Scientist: The target is FtsK/SpoIIIE, a cell division protein from Actinomycetota, and the sequence may be only one domain of it. Proteins of this family are DNA-pumping motors. The starting binder is a minibinder of 87 residues.
Target sequence: MSLLEFWPDYGPGPLLTEDGKPADLQSLGLSGELVEELECWNGQYAEEKIPVDGNGDSAWLGEGRSLLLRTRDALACDVEVVVTEPWWGEDPT
Starting binder sequence: QEFNFEFLFEYEFDFDFEEFIDRVFDEEEEEDDPDDPGPGGDPDDRRRRRRRFRIKRRLKRIIRLLRKKKSPEELKEVIIKILKRLL

Modelled complex:
Amino acid sequence: MSLLEFWPDYGPGPLLTEDGKPADLQSLGLSGELVEELECWNGQYAEEKIPVDGNGDSAWLGEGRSLLLRTRDALACDVEVVVTEPWWGEDPT
Amino acid sequence: QEFNFEFLFEYEFDFDFEEFIDRVFDEEEEEDDPDDPGPGGDPDDRRRRRRRFRIKRRLKRIIRLLRKKKSPEELKEVIIKILKRLL
Repeated sequence: MSLLEFWPDYGPGPLLTEDGKPADLQSLGLSGELVEELECWNGQYAEEKIPVDGNGDSAWLGEGRSLLLRTRDALACDVEVVVTEPWWGEDPT
Repeated sequence: QEFNFEFLFEYEFDFDFEEFIDRVFDEEEEEDDPDDPGPGGDPDDRRRRRRRFRIKRRLKRIIRLLRKKKSPEELKEVIIKILKRLL
């Protein structure tokens, strides 16, 4: 079982390997379209987007939750994606 | 001569939020083990340490953003709430 973390941030992302480095999205078997959507969405990250003081950017957060689910659906069954922040629609692990 | 009460309060409320975050996340650091230096250790433990580091870094950036918008008391409340949600 391989593990990825869903962690949008500045720089490449939003998926990190267990070593904490950006995963190579092209190597995960994801469609080129999904890779482009993940990269574009991640590129919009800023601290103002997350809901630490108020609601953050609701649209960006909703897109992130949708992308998380679509990415899991597209990944091989032996690849698990976990979250580390509470606003992605599930409890962090 | 009257003492400036406002001056005293300003001095007493100069709280270093970034140092506070360092203390919260700076749990006892284990001394480097020559037989287990970093990536060679338990994978789950390494992942938890990297997660804590990323959360700490993100919180410091949030503090820098928010202290321009919040009083010190408001910022303390926000940070405590975030820590309870993340830790």
What does the site look like?

Colleague: It is acidic and greasy at once. The target's E5, D9, E18, D19, E47, E48, D53 and E85 lie among W7, Y10, L16, Y45, I50, V52, P86 and W87. The binder meets them mostly with helix 3, where R54 pairs with E5, R57 with D9, R58 with D9 and E85, and R61 with D9 and E47. Nonpolar side chains on helices 3 and 4 fill in around them. Poses and rankings here are all computed, and only experiments could confirm them. Each candidate is judged against the parent, the best design so far.

Scientist: Take a candidate with four changes on helix 3: R to T at position 50, R to S at 58, I to N at 62 and L to N at 66.

Colleague: It underperforms the parent by a wide margin in silico, and the model finds no pose it trusts. In the parent, R50 hydrogen-bonds to the backbone of the target's E18 and lies against D19. R58 touches W7, Y45 and I50, pairs with D9 and E85, and hydrogen-bonds to Y45 and the backbone of P8. I62 rests on E47 and V52, and L66 on D53. A likely factor is that S is too short and uncharged to do R58's work, but the four changes can't be separated.

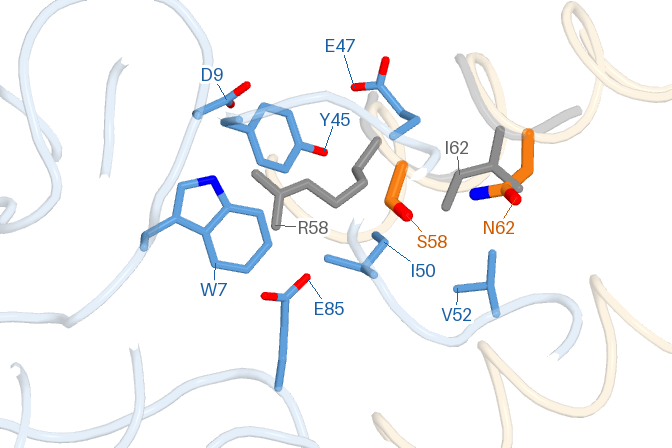
Close-up of R58S and I62N laid onto the earlier design's pose, with old side chains gray, new ones orange, and the target's W7, D9, Y45, E47, I50, V52 and E85 blue. The close-ups each come from a single predicted structure, whose polar contacts are dashed; the description keeps to bonds found in a majority of the models.

Scientist: Next, F to Y at position 3 in a loop, R to A at 50, R to E at 57, and I to L at 79 on helix 4.

Colleague: This one also underperforms in silico, though less severely. A50 and E57 make no lasting contact, so the links to E18, D19 and D9 go. R47 loses E5, R51 its hydrogen bond to the backbone of T84, and R61 its contact with Y10, while I62 gains I50. Positions 3 and 79 don't touch the target before or after. E57 probably hurts by placing a negative charge near D9, but R50A changes at the same time.

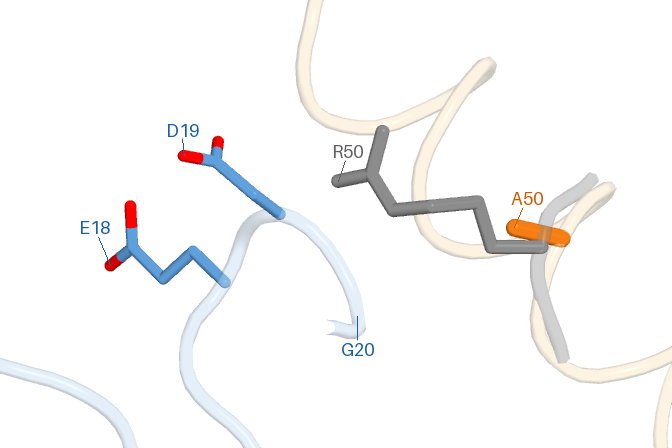
Close-up of R50A with the target's E18, D19 and G20.

Scientist: What about R to D at position 51 with I to V at 62, both on helix 3?

Colleague: The candidate falls far behind the parent in silico, again without a dependable pose. R51 lies against the target's T84 and hydrogen-bonds to its backbone; I62 covers E47 and V52. V is still nonpolar, merely smaller, whereas D reverses the charge on a surface rich in acids. That makes D51 the likelier problem, though the pair isn't split.

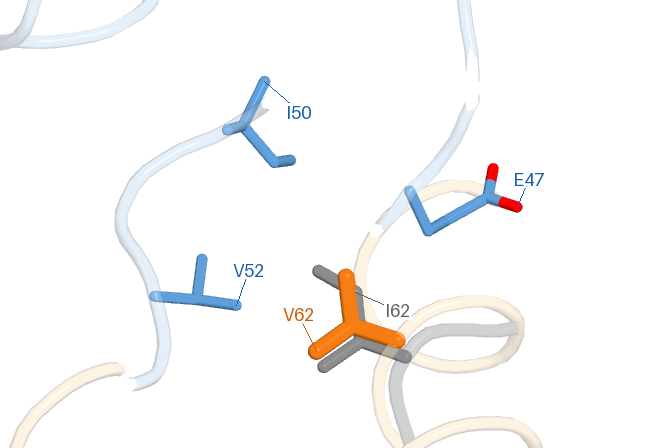
Close-up of I62V laid onto the earlier design's pose, with the target's E47, I50 and V52.

Scientist: Then R to K at position 57 and R to F at 61, also on helix 3?

Colleague: That underperforms heavily in silico, and the binding pose is lost. R57 pairs with D9, while R61 pairs with D9 and E47 and lies along Y10. K57 keeps its positive charge, but F61 has none to offer the two acids, which may be the larger loss.

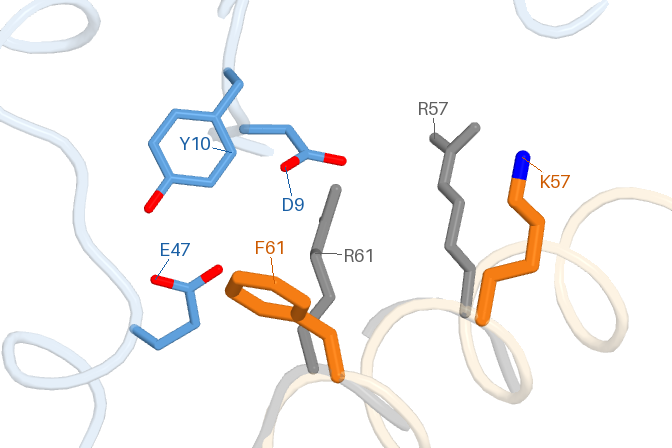
Close-up of R61F and R57K with the target's D9, Y10 and E47.

Scientist: On helix 4, how about V to I at position 78 and R to L at 85?

Colleague: It underperforms by a large margin in silico, with no reliable pose. V78 only grazes V52 and D53. R85 hydrogen-bonds to the backbone of the target's P51 and lies against W87. L85 can't make that hydrogen bond through its side chain, yet the known contacts don't really explain so large a drop.

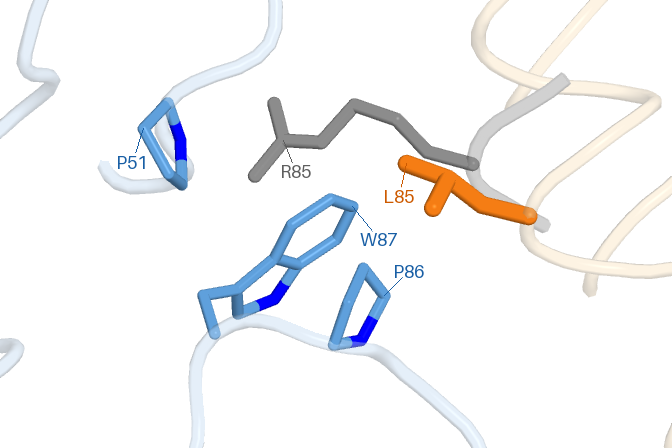
Close-up of R85L laid onto the earlier design's pose, with the target's P51, P86 and W87.

Scientist: Now L to M at position 65 on helix 3, with I to L at 82 on helix 4.

Colleague: This candidate outperforms the parent in silico, so both changes are carried forward. L65 touches only E48; M65 reaches E47 as well. I82 sits on V52, and L82 adds W87. There is a cost: R61 loses its salt bridge with E47, and L66 its contact with D53. The wider nonpolar contact may outweigh that, but neither change is tested alone.

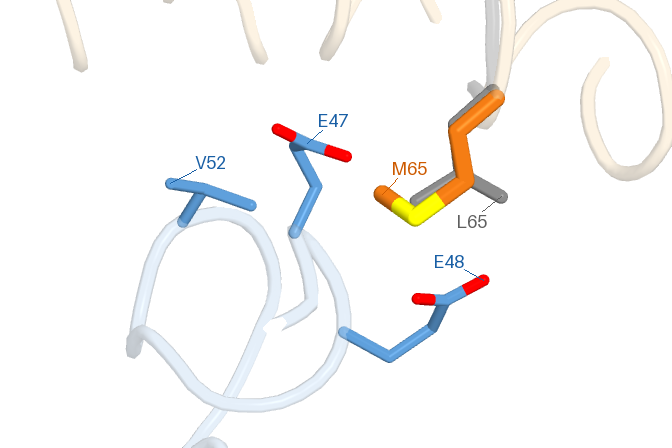
Close-up of L65M with the target's E47, E48 and V52.

Scientist: From that new parent, four arginines of helix 3 change: R to N at position 47, R to K at 50, R to K at 54 and R to S at 57.

Colleague: It trails the parent badly in silico, and no pose holds up. In the parent, R47 touches the target's L3 and R50 touches D19. R54 pairs with E5 and covers W7 and L16, and R57 pairs with D9. S57 gives up the charge that D9 pairs with, a plausible part of the loss, but not one that can be isolated here.

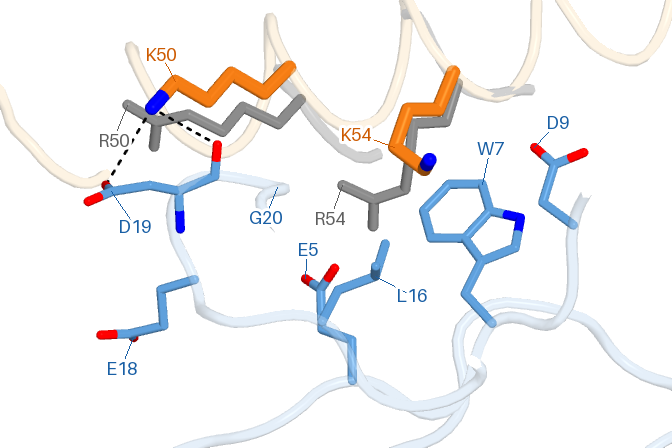
Close-up of R54K and R50K with the target's E5, W7, D9, L16, E18, D19 and G20.

Scientist: Next, P to R at position 43 and R to A at 50 on helix 3, plus V to I at 78 and R to V at 85 on helix 4.

Colleague: It outperforms the parent in silico, and all four changes are kept. R43, where P touched nothing, now pairs with the target's E18. R46 gains a salt bridge with D19, which A50 only brushes. I78 stays on D53, and L66 returns to it. V85 gives up W87 and the hydrogen bond to P51's backbone for contact with P86, while L86 moves from P86 to E85. The new charge pairs near E18 and D19 probably help, though the four changes share the credit.

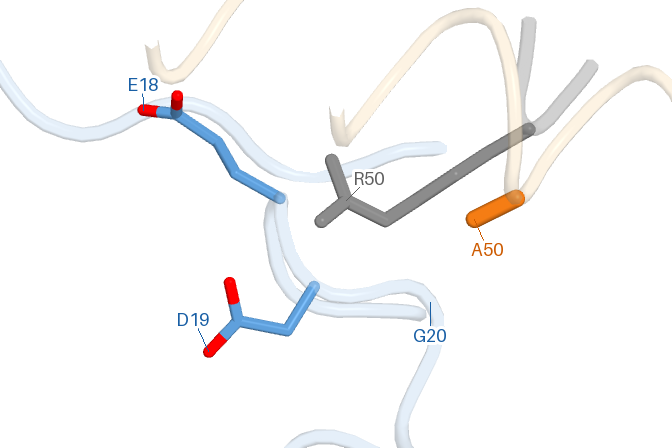
Close-up of R50A with the target's E18, D19 and G20.

Scientist: With those in place, try R to K at position 57, M to R at 65 and L to N at 66 on helix 3, and L to K at 86 on helix 4.

Colleague: The candidate underperforms severely in silico, and the binder shifts on the target. K57 and N66 lose touch with D9 and D53. R65 leaves E47 and E48 for L3, and K86 swaps E85 for a faint contact with D9. R61 also loses E47, I62 loses V52, and K70 no longer lies against D53. Putting polar groups at 65 and 66 probably weakens the nonpolar part of the interface.

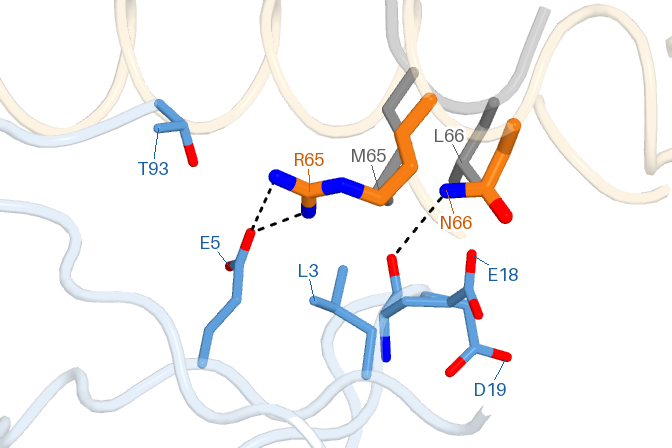
Close-up of M65R and L66N, the old binder laid onto the new pose, with the target's L3, E5, E18, D19 and T93.

Scientist: And R to Q at position 43, R to A at 51, L to Q at 82 and L to Y at 86?

Colleague: Far below the parent in silico, with no pose to rely on. The parent has R43 paired with E18, R51 on T84, L82 on V52 and W87, and L86 on E85. Q43 is uncharged, so it can't form that salt bridge, and Q82 puts a polar group against greasy neighbors. Either could contribute.

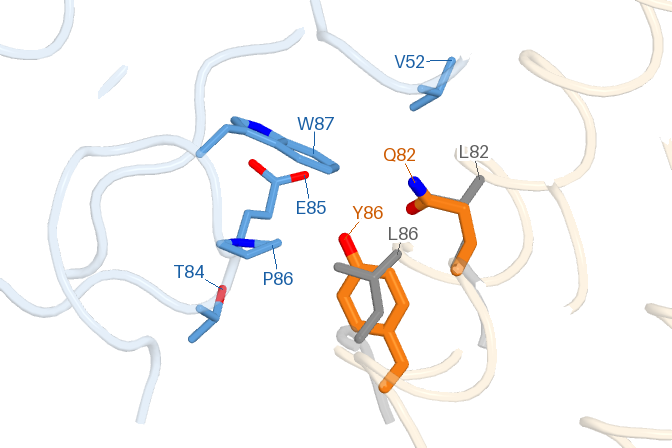
Close-up of L86Y and L82Q laid onto the earlier design's pose, with the target's V52, T84, E85, P86 and W87.

Scientist: What do R to E at position 23 on helix 2 and P to N at 72 on helix 4 do?

Colleague: They leave the candidate level with the parent in silico, so the parent stays. Neither position touches the target before or after, which fits the lack of effect, even with a charge reversed at 23.

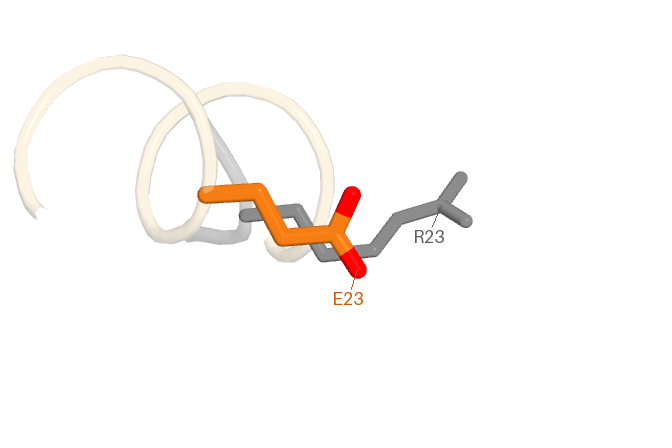
Close-up of R23E, with no target residue close enough to be drawn.

Scientist: Consider G to E at position 38 and G to P at 40, both in a loop, with L to I at 75 and V to L at 85 on helix 4.

Colleague: No real difference from the parent in silico, and nothing is carried forward. Positions 38, 40 and 75 stay clear of the target. L85 keeps V85's contact with P86, and I62 picks up I50. One nonpolar side chain replacing another at 85 plausibly changes little.

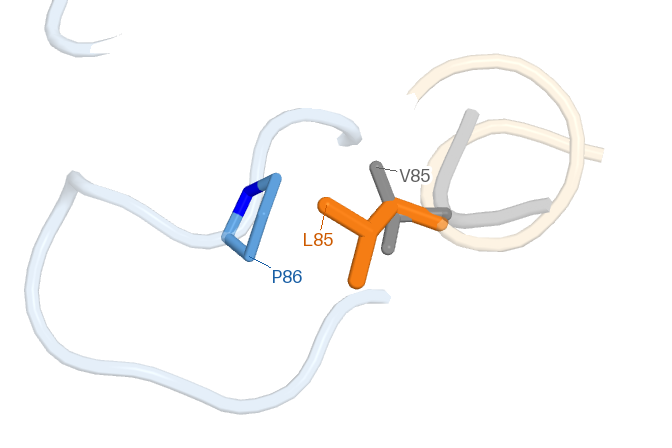
Close-up of V85L with the target's P86.

Scientist: Now R to Y at position 54, I to H at 62 and M to Y at 65 on helix 3, and L to T at 86 on helix 4.

Colleague: It underperforms by a wide margin in silico, and the pose can't be trusted. The parent uses R54 for E5, W7 and L16, I62 for E47 and V52, M65 for E47 and E48, and L86 for E85. Y54 could still offer an aromatic face to W7, but has no positive charge for E5, a likely weakness among four changes.

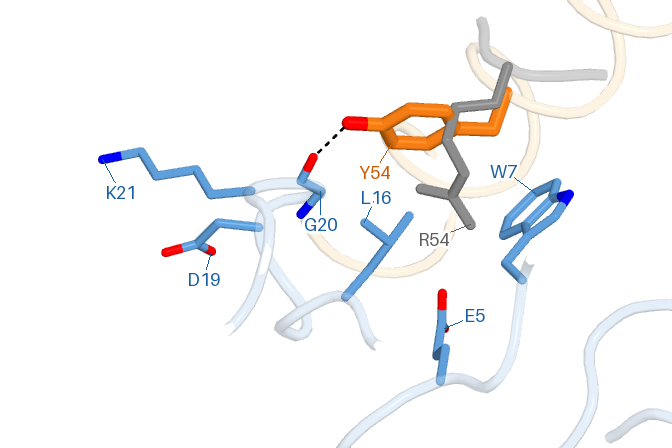
Close-up of R54Y with the target's E5, W7, L16, D19, G20 and K21.

Scientist: Suppose the swaps are milder: R to K at position 54, I to L at 78, L to I at 82 and L to M at 86.

Colleague: Even so, the candidate drops far below the parent in silico, without a convincing pose. K54 keeps the charge facing E5, and the other three stay nonpolar where the parent touches D53, V52, W87 and E85. Charge and polarity therefore don't explain the fall; shape may matter, but the contacts can't show which change is to blame.

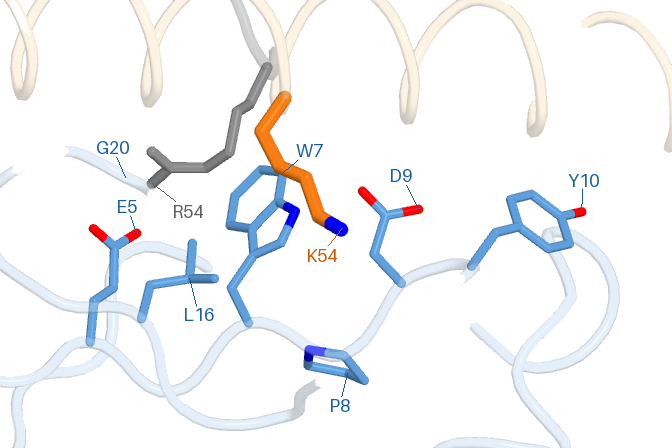
Close-up of R54K laid onto the earlier design's pose, with the target's E5, W7, P8, D9, Y10, L16 and G20.

Scientist: How about R to Y at position 47, I to D at 55, M to Y at 65 and L to W at 66, all on helix 3?

Colleague: It underperforms heavily in silico, and the binder adopts a different pose. Y47 moves from L3 to the target's K21, and D55 grazes W7 just as I55 does. Y65 trades E47 and E48 for P51, P86 and W87, and W66 trades D53 for P86. The large aromatics find greasy partners, but perhaps only by giving up the parent's arrangement.

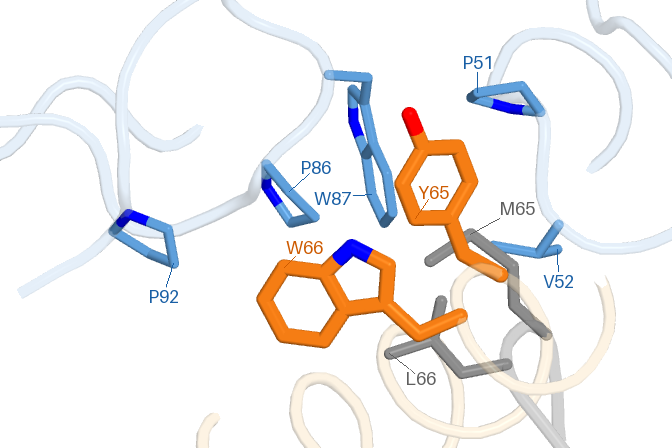
Close-up of M65Y and L66W, the old binder laid onto the new pose, with the target's P51, V52, P86, W87 and P92.

Scientist: And R to W at position 58 on helix 3 with L to K at 82 on helix 4?

Colleague: Another large shortfall in silico, with a shifted pose. W58 touches W7, T84, E85 and P86, but the parent's salt bridges from R58 to D9 and E85 are gone. K82 touches nothing, where L82 covers V52 and W87. R43, R46 and R54 lose E18, D19 and E5; R47 pairs with E80 instead, R51 moves to T93 and R54 hydrogen-bonds to T84. W can cover greasy surface but can't neutralize acids, a probable part of the problem.

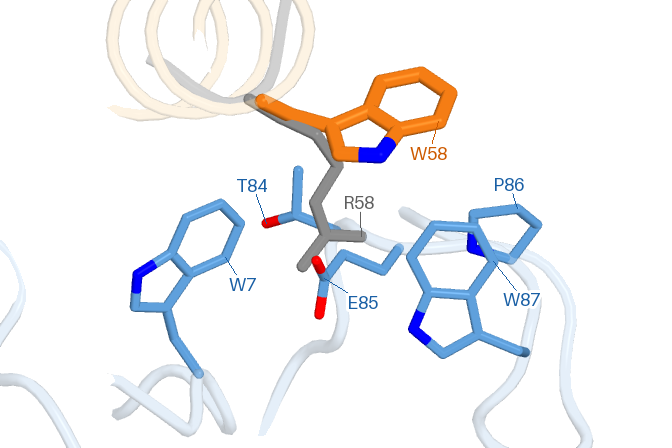
Close-up of R58W, the old binder laid onto the new pose, with the target's W7, T84, E85, P86 and W87.

Scientist: What about two loop positions, Y to P at 11 and E to N at 29?

Colleague: The candidate matches the parent in silico, and the parent is retained. Neither side chain meets the target before or after, so little effect on the interface is expected.

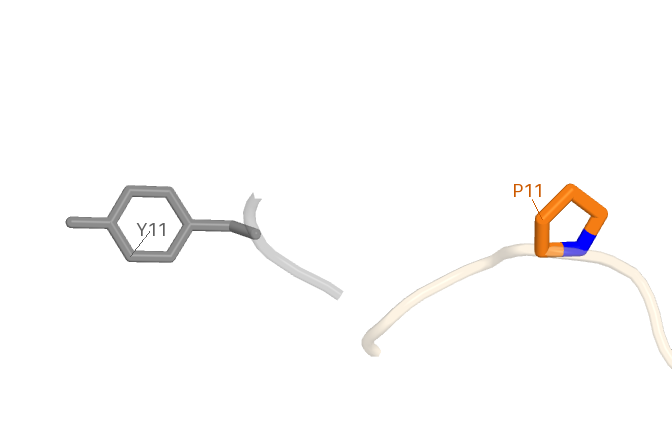
Close-up of Y11P, the old binder laid onto the new pose, with no target residue close enough to be drawn.

Scientist: Then E to D at position 27 on helix 2, with V to L at 85 on helix 4?

Colleague: Again on a par with the parent in silico, so neither change is adopted. Position 27 is away from the target and keeps its negative charge. L85 holds the same contact with P86 as V85, consistent with a spot that accepts either nonpolar side chain.

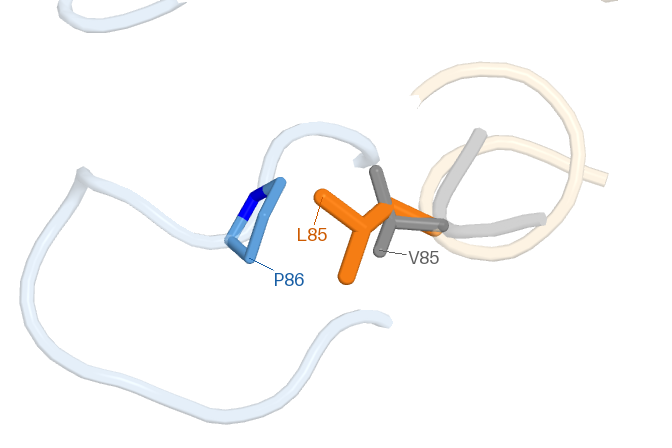
Close-up of V85L with the target's P86.

Scientist: Try R to M at position 47, A to P at 50 and R to K at 61 on helix 3, and L to F at 86 on helix 4.

Colleague: It underperforms by a large margin in silico, and the pose dissolves. The parent has R47 on L3, A50 just brushing D19, R61 paired with D9 and lying on Y10 and E47, and L86 on E85. P50 is a strong suspect because proline tends to disrupt the middle of a helix, but three other changes accompany it.

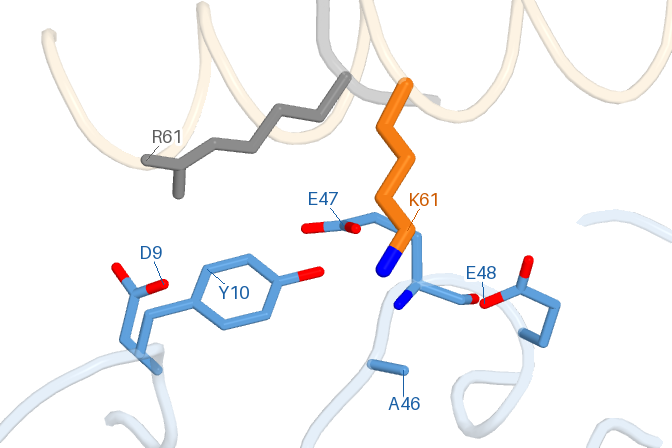
Close-up of R61K laid onto the earlier design's pose, with the target's D9, Y10, A46, E47 and E48.

Scientist: So which design ends up on top?

Colleague: The parent that gains R43, A50, I78 and V85 on top of M65 and L82. It outperforms the starting binder by a wide margin in silico, with a confidently modelled interface.
Final binder sequence: QEFNFEFLFEYEFDFDFEEFIDRVFDEEEEEDDPDDPGPGGDRDDRRRRARRFRIKRRLKRIIRMLRKKKSPEELKEIIIKLLKVLL

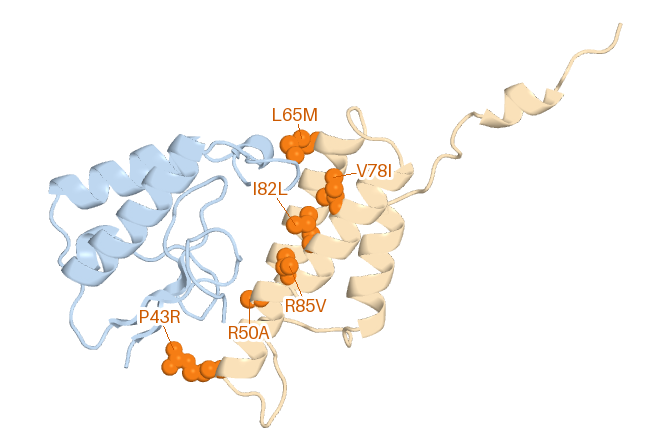
The whole final complex, target pale blue and binder pale orange, with the side chains that differ from the start as orange spheres.

Scientist: What does this target want from a binder?

Colleague: The predictions favor arginines along helix 3, facing the acids: R43 for E18, R46 for D19, R54 for E5, R57 for D9, R58 for D9 and E85, and R61 for D9. Lysine at 54, 57 or 61 appears only in candidates that underperform, so charge alone may not be enough, though other changes always come with it. R47 and R51 also look worth keeping, on the same mixed evidence. Position 50 can be a small A when R43 and R46 cover E18 and D19.

Between and beside the arginines, the predictions favor nonpolar side chains: I62, M65 and L66 on helix 3, and I78, L82 and L86 on helix 4, around V52, D53, W87 and E85. Position 85 takes V or L equally well. The others look fussier, since even nonpolar swaps at 62, 66, 78, 82 and 86 occur in candidates that fall far behind, never alone.

What to avoid is acidic side chains facing the target's acids, polar ones against V52 and W87, and proline within helix 3 at position 50. Positions that never touch the target, such as 11, 23, 29 and 72, seem to matter little to the predicted binding.